Substitutions in a nanobody against a bacterial thioredoxin-like protein

The target was a bacterial thioredoxin-like fold domain-containing protein: MKIELYRTILCPRCLLVSRALQKIVAHSPHLELETIEVATNLMRTRKAGIKTVPTIKIGNDVLTGLILTPRMIHRFIEKHLQDNDSGPT

The starting nanobody, numbered sequentially along its chain, was: EVQLVESGGGLVQPGGSLRLSCAASGRTDNVKTMGWYRQAPGKGRELVAGINRGGSRTGYADSVKGRFTISRDNAKNTLYLQMNSLRPEDTAVYYCAFLIYDDDYYVGDLLAYWGQGTLVTVSS

Co-folded model of the target and the binder:
């Protein structure tokens, strides 16, 4: 499952989210993290409809906000793992 | 509008040093972040180092941390990259960028101004 993180060059909240995602994917070989730096990916960012950072994207679903806690990130990822496995919602 | 001109690139041996400069002209009072990026042949442009407008925060790619230093001179409106302990994998065209956006997290209106690039070649 591919997880995309949209970020800018000096974004402290993006750094916190990146560290949380790196820990999660390090222990889950089926997860893949791609980091999209907005200034070098303006067209991709606009086509995806991303207007705020940090933003985590899995498929067509996004998680963004002023504060993204590790708990929020874990829940977002778990939601998509369970949906893919046809598990409980 | 912002216009950027990089300079200081060249051919250097491994272990050597170079100092890149990025001279900015035009209206820079709304620039929030400045940075250096690089693009090796056949690869995408990647972040190398960044600095905020006030100069109080800096960030570096892991591959250059401890070897490269970003700085700026507000009086000359110039961004610098000091590159020490250069390696062959640092070979790339180096670009400076000035980023304009209004909010801390809103990128919907982000504008990026780029220079033309300066070539750095690290080879024996």
């Amino acid at each position: 499952m591919k997880i995309e993180l949209y970020r800018t060059i000096l974004c402290p909240r993006c750094l916190l989210v990146s560290r949380a995602l790196q820990k999660i994917v390090a222990h889950s070989p089926h997860l893949e993290l791609e980091t999209i730096e907005v200034a070098t990916n303006l067209m991709r960012t606009r086509k995806a409809g991303i207007k705020t950072v940090p933003t985590i994207k899995i498929g067509n679903d996004v998680l963004t906000g002023l504060i993204l806690t590790p708990r929020m990130i874990h829940r977002f990822i778990e939601k998509h793992l369970q949906d893919n496995d046809s598990g409980p919602t | 509008e912002v216009q950027l001109v990089e300079s200081g690139g060249g051919l250097v041996q491994p272990g050597g040093s170079l100092r890149l400069s990025c001279a900015a002209s035009g209206r820079t009072d709304n620039v929030k972040t400045m940075g250096w990026y690089r693009q090796a042949p056949g690869k995408g442009r990647e972040l190398v180092a960044g600095i905020n407008r006030g100069g109080s925060r800096t960030g570096y790619a892991d591959s250059v941390k401890g070897r490269f230093t970003i700085s700026r001179d507000n009086a000359k409106n110039t961004l610098y990259l000091q590159m020490n302990s250069l390696r062959p994998e640092d070979t790339a065209v180096y670009y400076c960028a000035f980023l304009i956006y209004d909010d801390d997290y809103y990128v919907g209106d982000l504008l990026a101004y780029w220079g033309q690039g300066t070539l750095v070649t690290v080879s024996s």

All structures and binding effects were computed, and none has been tested by experiment.

The first mutant combined G50S in CDR2 with L99G in CDR3, and the predicted effect on binding was a large reduction. G50 had grazed target I9 and L10, while L99 had rested against target A39. The mutant could not be placed reliably, so the cause stayed unclear, and the starting design remained the template.

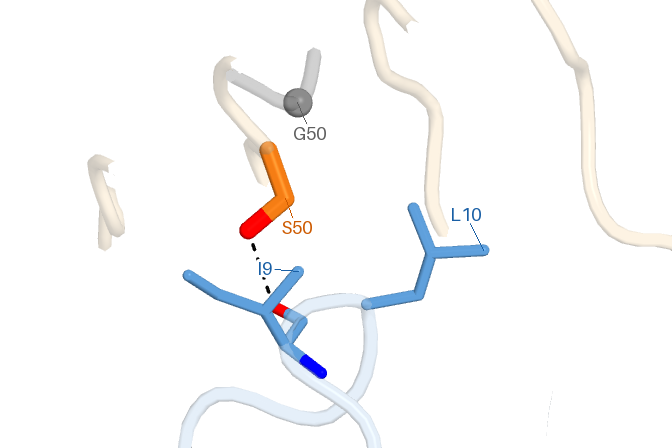
G50S near target I9 and L10, with the old side chain gray, the new one orange and target residues blue. Throughout, dashed lines are the polar contacts of just the one model drawn; the discussion ignores those that don't recur across predictions.

After N52G in CDR2 with Y105W and L110D in CDR3, modelled binding moved sharply downward. Y105 had lain against target R13, T52 and L66, and L110 near target V38 and L42. A bulkier ring or a charge beside those nonpolar residues may have fitted badly, but no dependable structure emerged to show it.

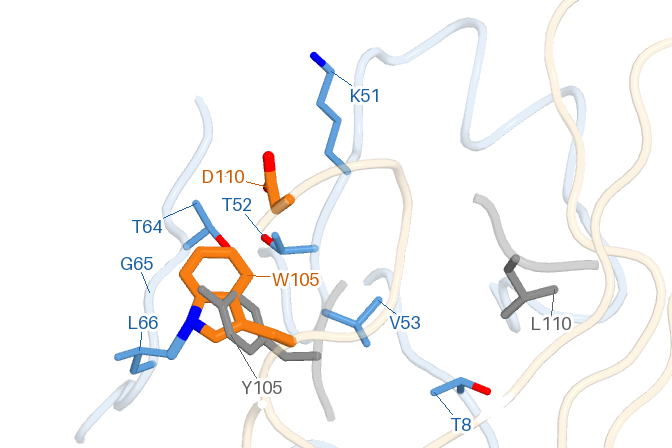
Y105W and L110D with target T8, K51 to V53 and T64 to L66.

The N52M, G59Q, L110M mutant was predicted to bind better and became the template. All three positions had made only glancing contact. Now M52 and Q59 of CDR2 pressed on target L10, and Q59 hydrogen-bonded to its backbone. M110 settled against target V38, A39 and L42, with a backbone hydrogen bond to target R46. Together these contacts apparently outweighed a lost hydrogen bond between framework Y37 and target E37.

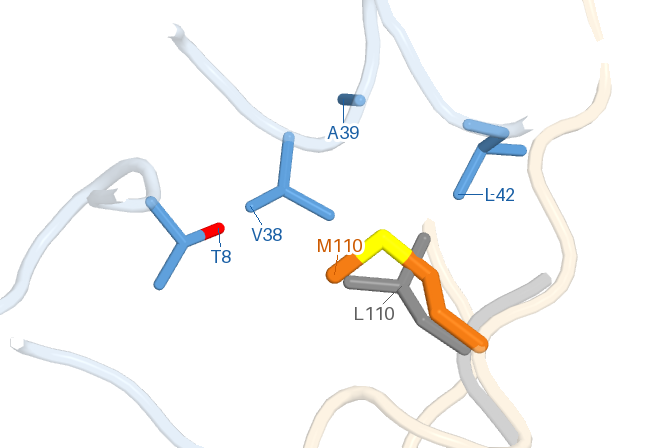
L110M with target T8, V38, A39 and L42.

With G108E in CDR3, the nanobody was expected to grip the target far less well. G108 had formed a backbone-to-backbone hydrogen bond with target K51, whereas the glutamate lost it and only brushed target R46. Neighboring loop contacts shifted too, suggesting that the loop needed glycine's small size or conformational freedom.

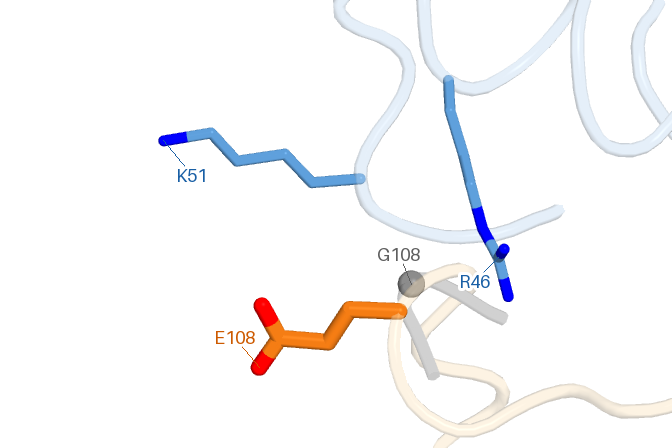
G108E with target R46 and K51.

Y105F with A112V, both in CDR3, gave a predicted affinity gain and became the template. Without the hydroxyl, F105 kept the backbone bond to target V53 and added contact with target T52 and G65. V112 filled out against target A39 and L42, which alanine had hardly reached, and binder D104 gained a backbone hydrogen bond to target R13. Either substitution could have improved the nonpolar fit.

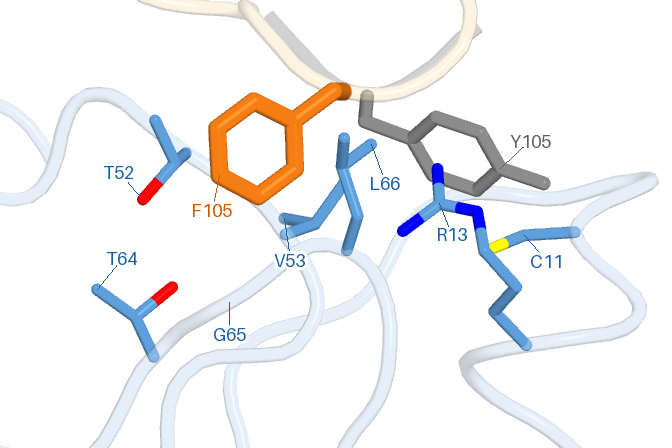
Y105F with target C11, R13, T52, V53 and T64 to L66.

For the L99W, F105L mutant, computed affinity fell steeply. L105 kept its backbone bond but lost side-chain contact with target T52, V53, G65 and L66, probably because leucine covered less surface than the ring. W99 touched target I9 but no longer A39, and the bond from binder D104 to target R13 disappeared.

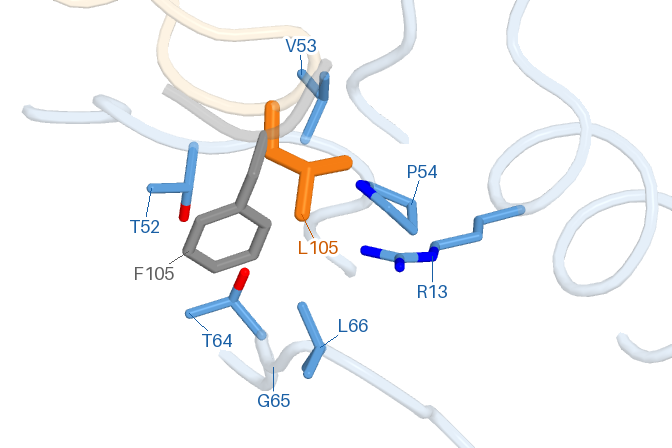
F105L with target R13, T52 to P54 and T64 to L66.

The predicted effect of M34F in CDR1 with L99W and G108N was a large reduction in binding. F34 stayed as peripheral as the methionine, and W99 retained leucine's contacts with target I9 and A39. N108, however, lost the backbone bond to target K51, as glutamate had, making it the likeliest contributor.

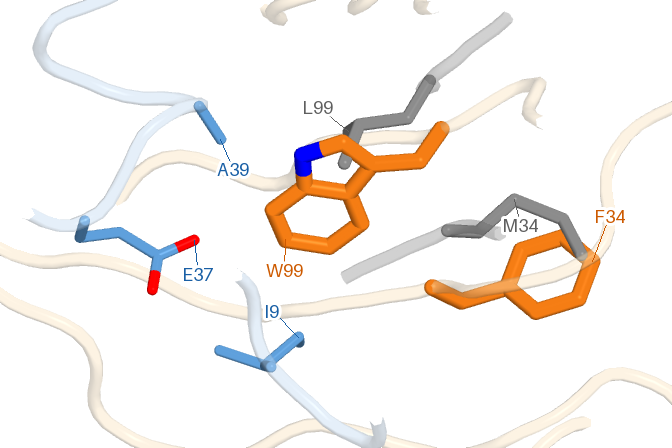
L99W and M34F with target I9, E37 and A39.

After T33I in CDR1, modelled binding moved upward, and this mutant became the template. Both residues lay against target I9 and L10, so no new partner explained the gain. Isoleucine keeps threonine's branching but replaces the hydroxyl with hydrocarbon, which presumably suited these greasy neighbors even though binder L99 lost contact with target I9.

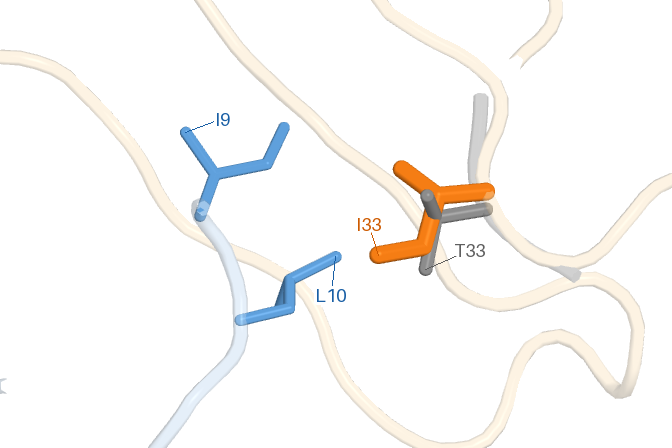
T33I with target I9 and L10.

The M52F, R57L, F105M mutant was predicted to bind worse than the template. F52 still met target L10, while L57 in CDR2 turned to L10 from arginine's partner, target P12. M105 preserved most of the ring's contacts but lost side-chain contact with target V53, and binder D104 lost its bond to target R13. No single cause could be separated out.

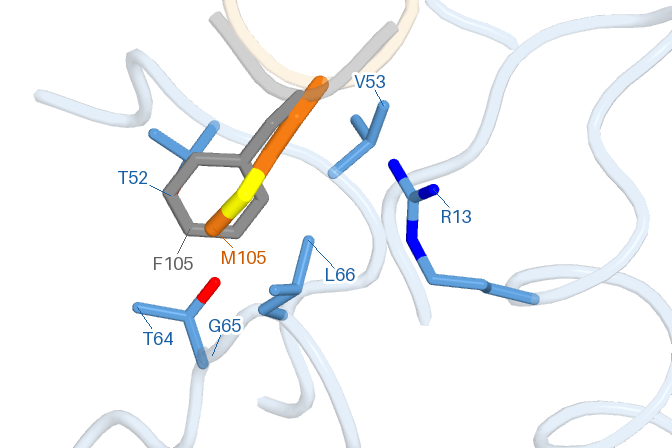
F105M with target R13, T52, V53 and T64 to L66.

With I33Y and the CDR3 substitution V107Y, the expected grip on the target was much weaker. Y107 kept valine's contacts, reached target T45 and I50, and hydrogen-bonded to the I50 backbone. Y33 still touched target I9 and L10, but binder M52, R57 and Q59 lost contact with target L10, P12 and I9, respectively. The added bulk may have displaced CDR2.

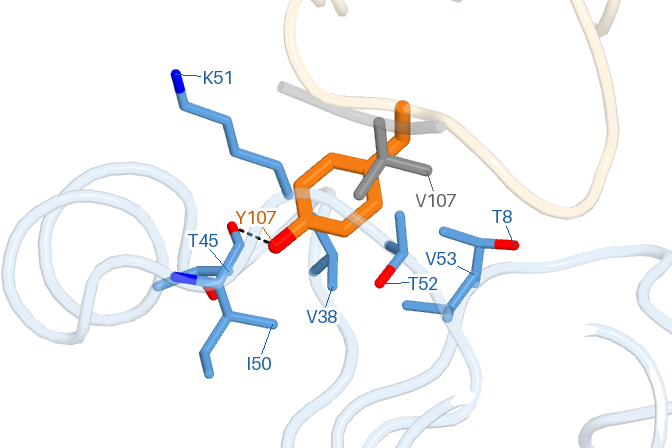
V107Y with target T8, V38, T45 and I50 to V53.

G50Y with G108E gave a large predicted affinity loss. Y50 reached target I9, and E108 leaned on target K51 without glycine's backbone bond. Binder Y37 lost its hydrogen bond to target E37, present again in the template, and a new salt bridge from binder D104 to target R13 did not compensate. Since G108E had already been harmful alone, Y50's own effect remained uncertain.

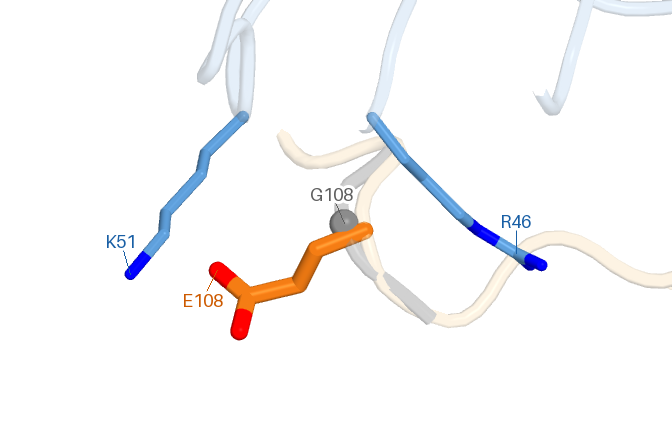
G108E with target R46 and K51.

For the Q59G, V112A mutant, which restored two starting residues, computed affinity fell sharply. G59 gave up contact with target I9 and the hydrogen bond to the target L10 backbone, while A112 withdrew from target A39 and L42. This supported the value of the larger side chains as a pair, without dividing the credit.

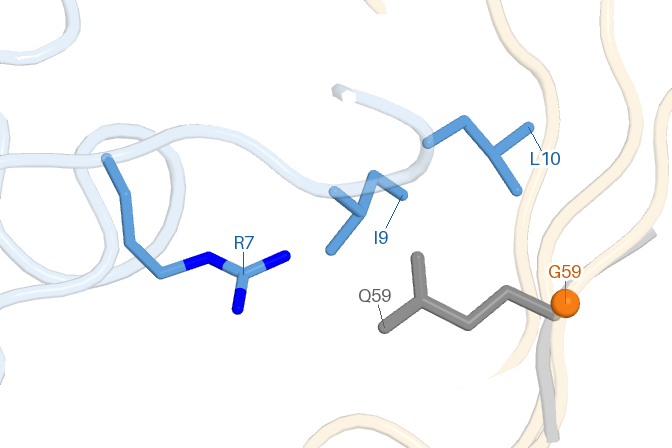
Q59G with target R7, I9 and L10.

The effect of I33W on predicted binding was a reduction. Tryptophan still met target I9 and L10, but binder Y37 came away from target E37 and binder R57 from target P12. The large ring seemed to be accommodated at the expense of other contacts.

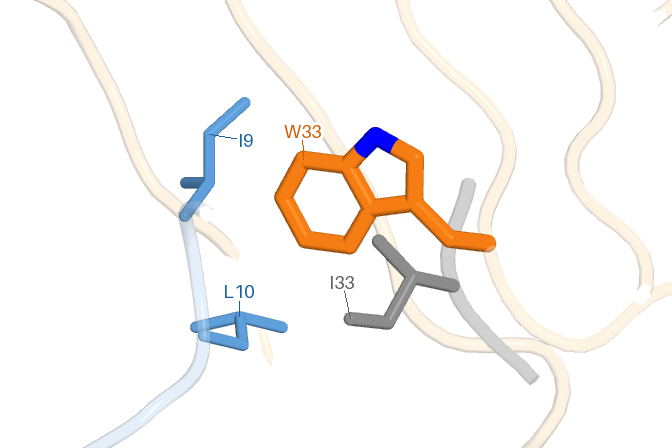
I33W with target I9 and L10.

After Q59V, Y106W and V107T, modelled binding moved far downward. V59 could not supply glutamine's side-chain hydrogen bond. In CDR3, W106 spread over target I50, K51 and V53 and took over a backbone bond to K51, while the more polar T107 made no lasting contact. Binder D104 and F105 also lost their backbone bonds, suggesting that the loop had slipped out of alignment.

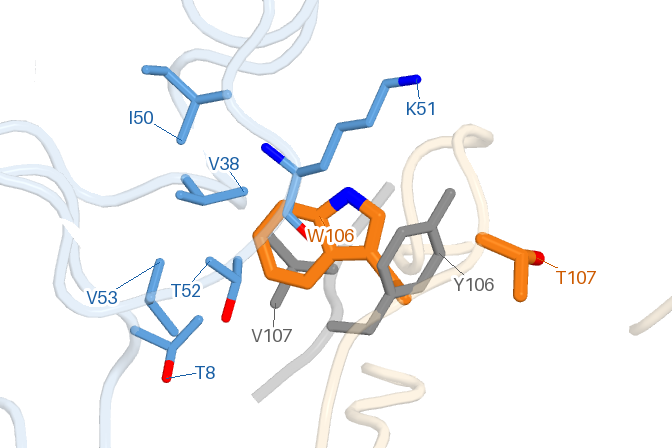
Y106W and V107T with target T8, V38 and I50 to V53.

The D104S mutant was predicted to bind far worse. Serine only skimmed target R13 and V53, and the backbone hydrogen bond to R13 was gone. Because that bond involved the main chain, aspartate may have acted by shaping CDR3 or by offering a favorable charge near the arginine.

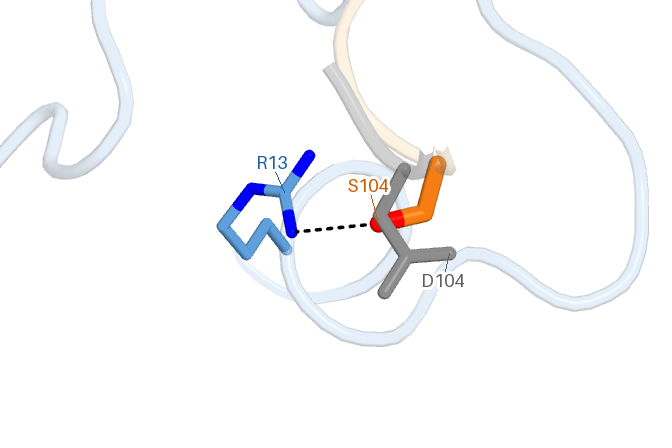
D104S with target R13.

With F105V, G108E and M110D, the nanobody was expected to grip the target much more weakly. V105 touched only target V53, and the backbone bonds at binder positions 105 and 108 both vanished. D110 abandoned target V38, A39 and L42, a nonpolar patch that probably disfavored charge. A new salt bridge between binder D109 and target R46 did not make up the difference.

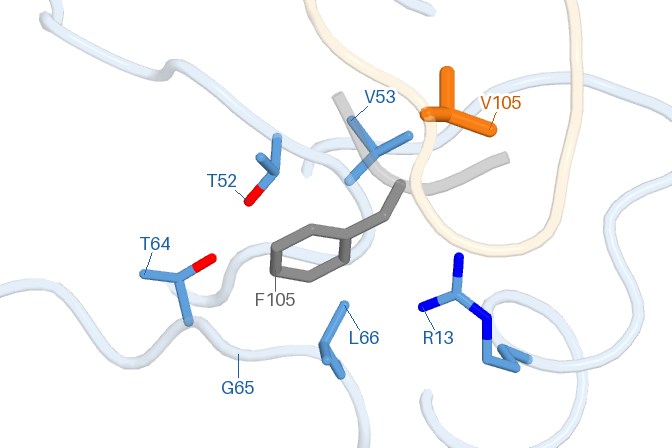
F105V with target R13, T52, V53 and T64 to L66.

I33M gave a predicted affinity loss. Methionine touched the same target I9 and L10 and nothing changed elsewhere, so the contacts did not explain the result. Its flexible, unbranched chain may have fitted less snugly than isoleucine.

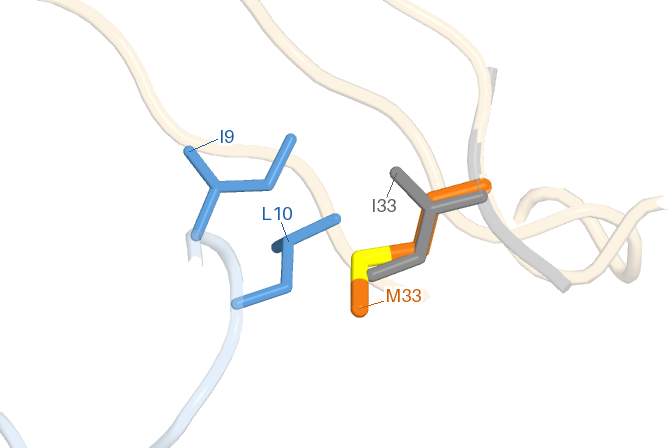
I33M with target I9 and L10.

For the CDR3 mutant Y101K, D104L, F105I, computed affinity fell steeply. Position 101 was marginal with either residue. L104 lost the bond to target R13, as serine had, and I105 kept its backbone bond to target V53 but none of the ring's packing. Both losses plausibly contributed.

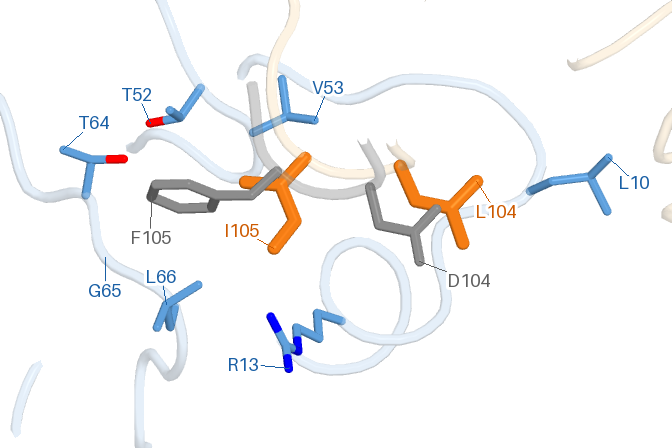
F105I and D104L with target L10, R13, T52, V53 and T64 to L66.

The best design carried T33I, N52M, G59Q, Y105F, L110M and A112V. It had a confidently modelled interface and was predicted to bind far better than the starting nanobody.

Its sequence was: EVQLVESGGGLVQPGGSLRLSCAASGRTDNVKIMGWYRQAPGKGRELVAGIMRGGSRTQYADSVKGRFTISRDNAKNTLYLQMNSLRPEDTAVYYCAFLIYDDDFYVGDMLVYWGQGTLVTVSS

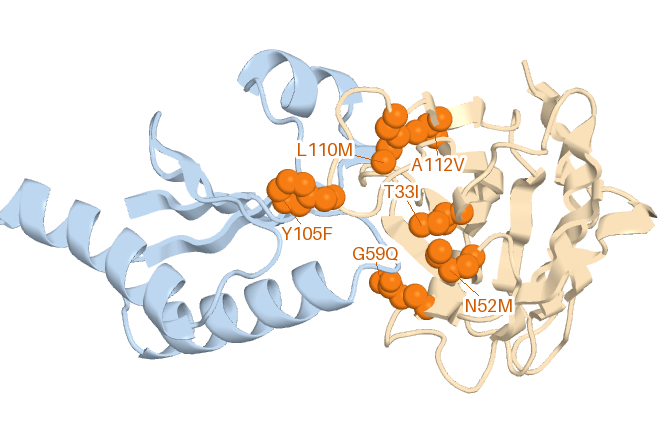
The final complex, with the target pale blue, the binder pale orange and side chains that differ from the start as orange spheres.

The predictions favored close nonpolar cover of target I9 and L10. Compact, branched isoleucine at binder position 33 did better than threonine, methionine or tryptophan, and was accompanied by M52 and by Q59, which also bonded to the target backbone. Around target V38, A39 and L42, the favored designs had hydrophobic L99, M110 and V112, with framework Y37 nearby bonding to target E37.

They also favored a CDR3 paired backbone to backbone with target K51 and V53, through binder F105, V107 and G108. Single substitutions gave the firmest evidence for keeping glycine at 108 and aspartate at 104, next to target R13. Phenylalanine at 105, covering target T52, V53, G65 and L66, and valine at 107 were supported only by combined mutants. The predictions disfavored bulky rings at 33 and, less certainly, aliphatic replacements at 105, charge at 110, and extra contacts gained at the cost of the CDR3 backbone bonds.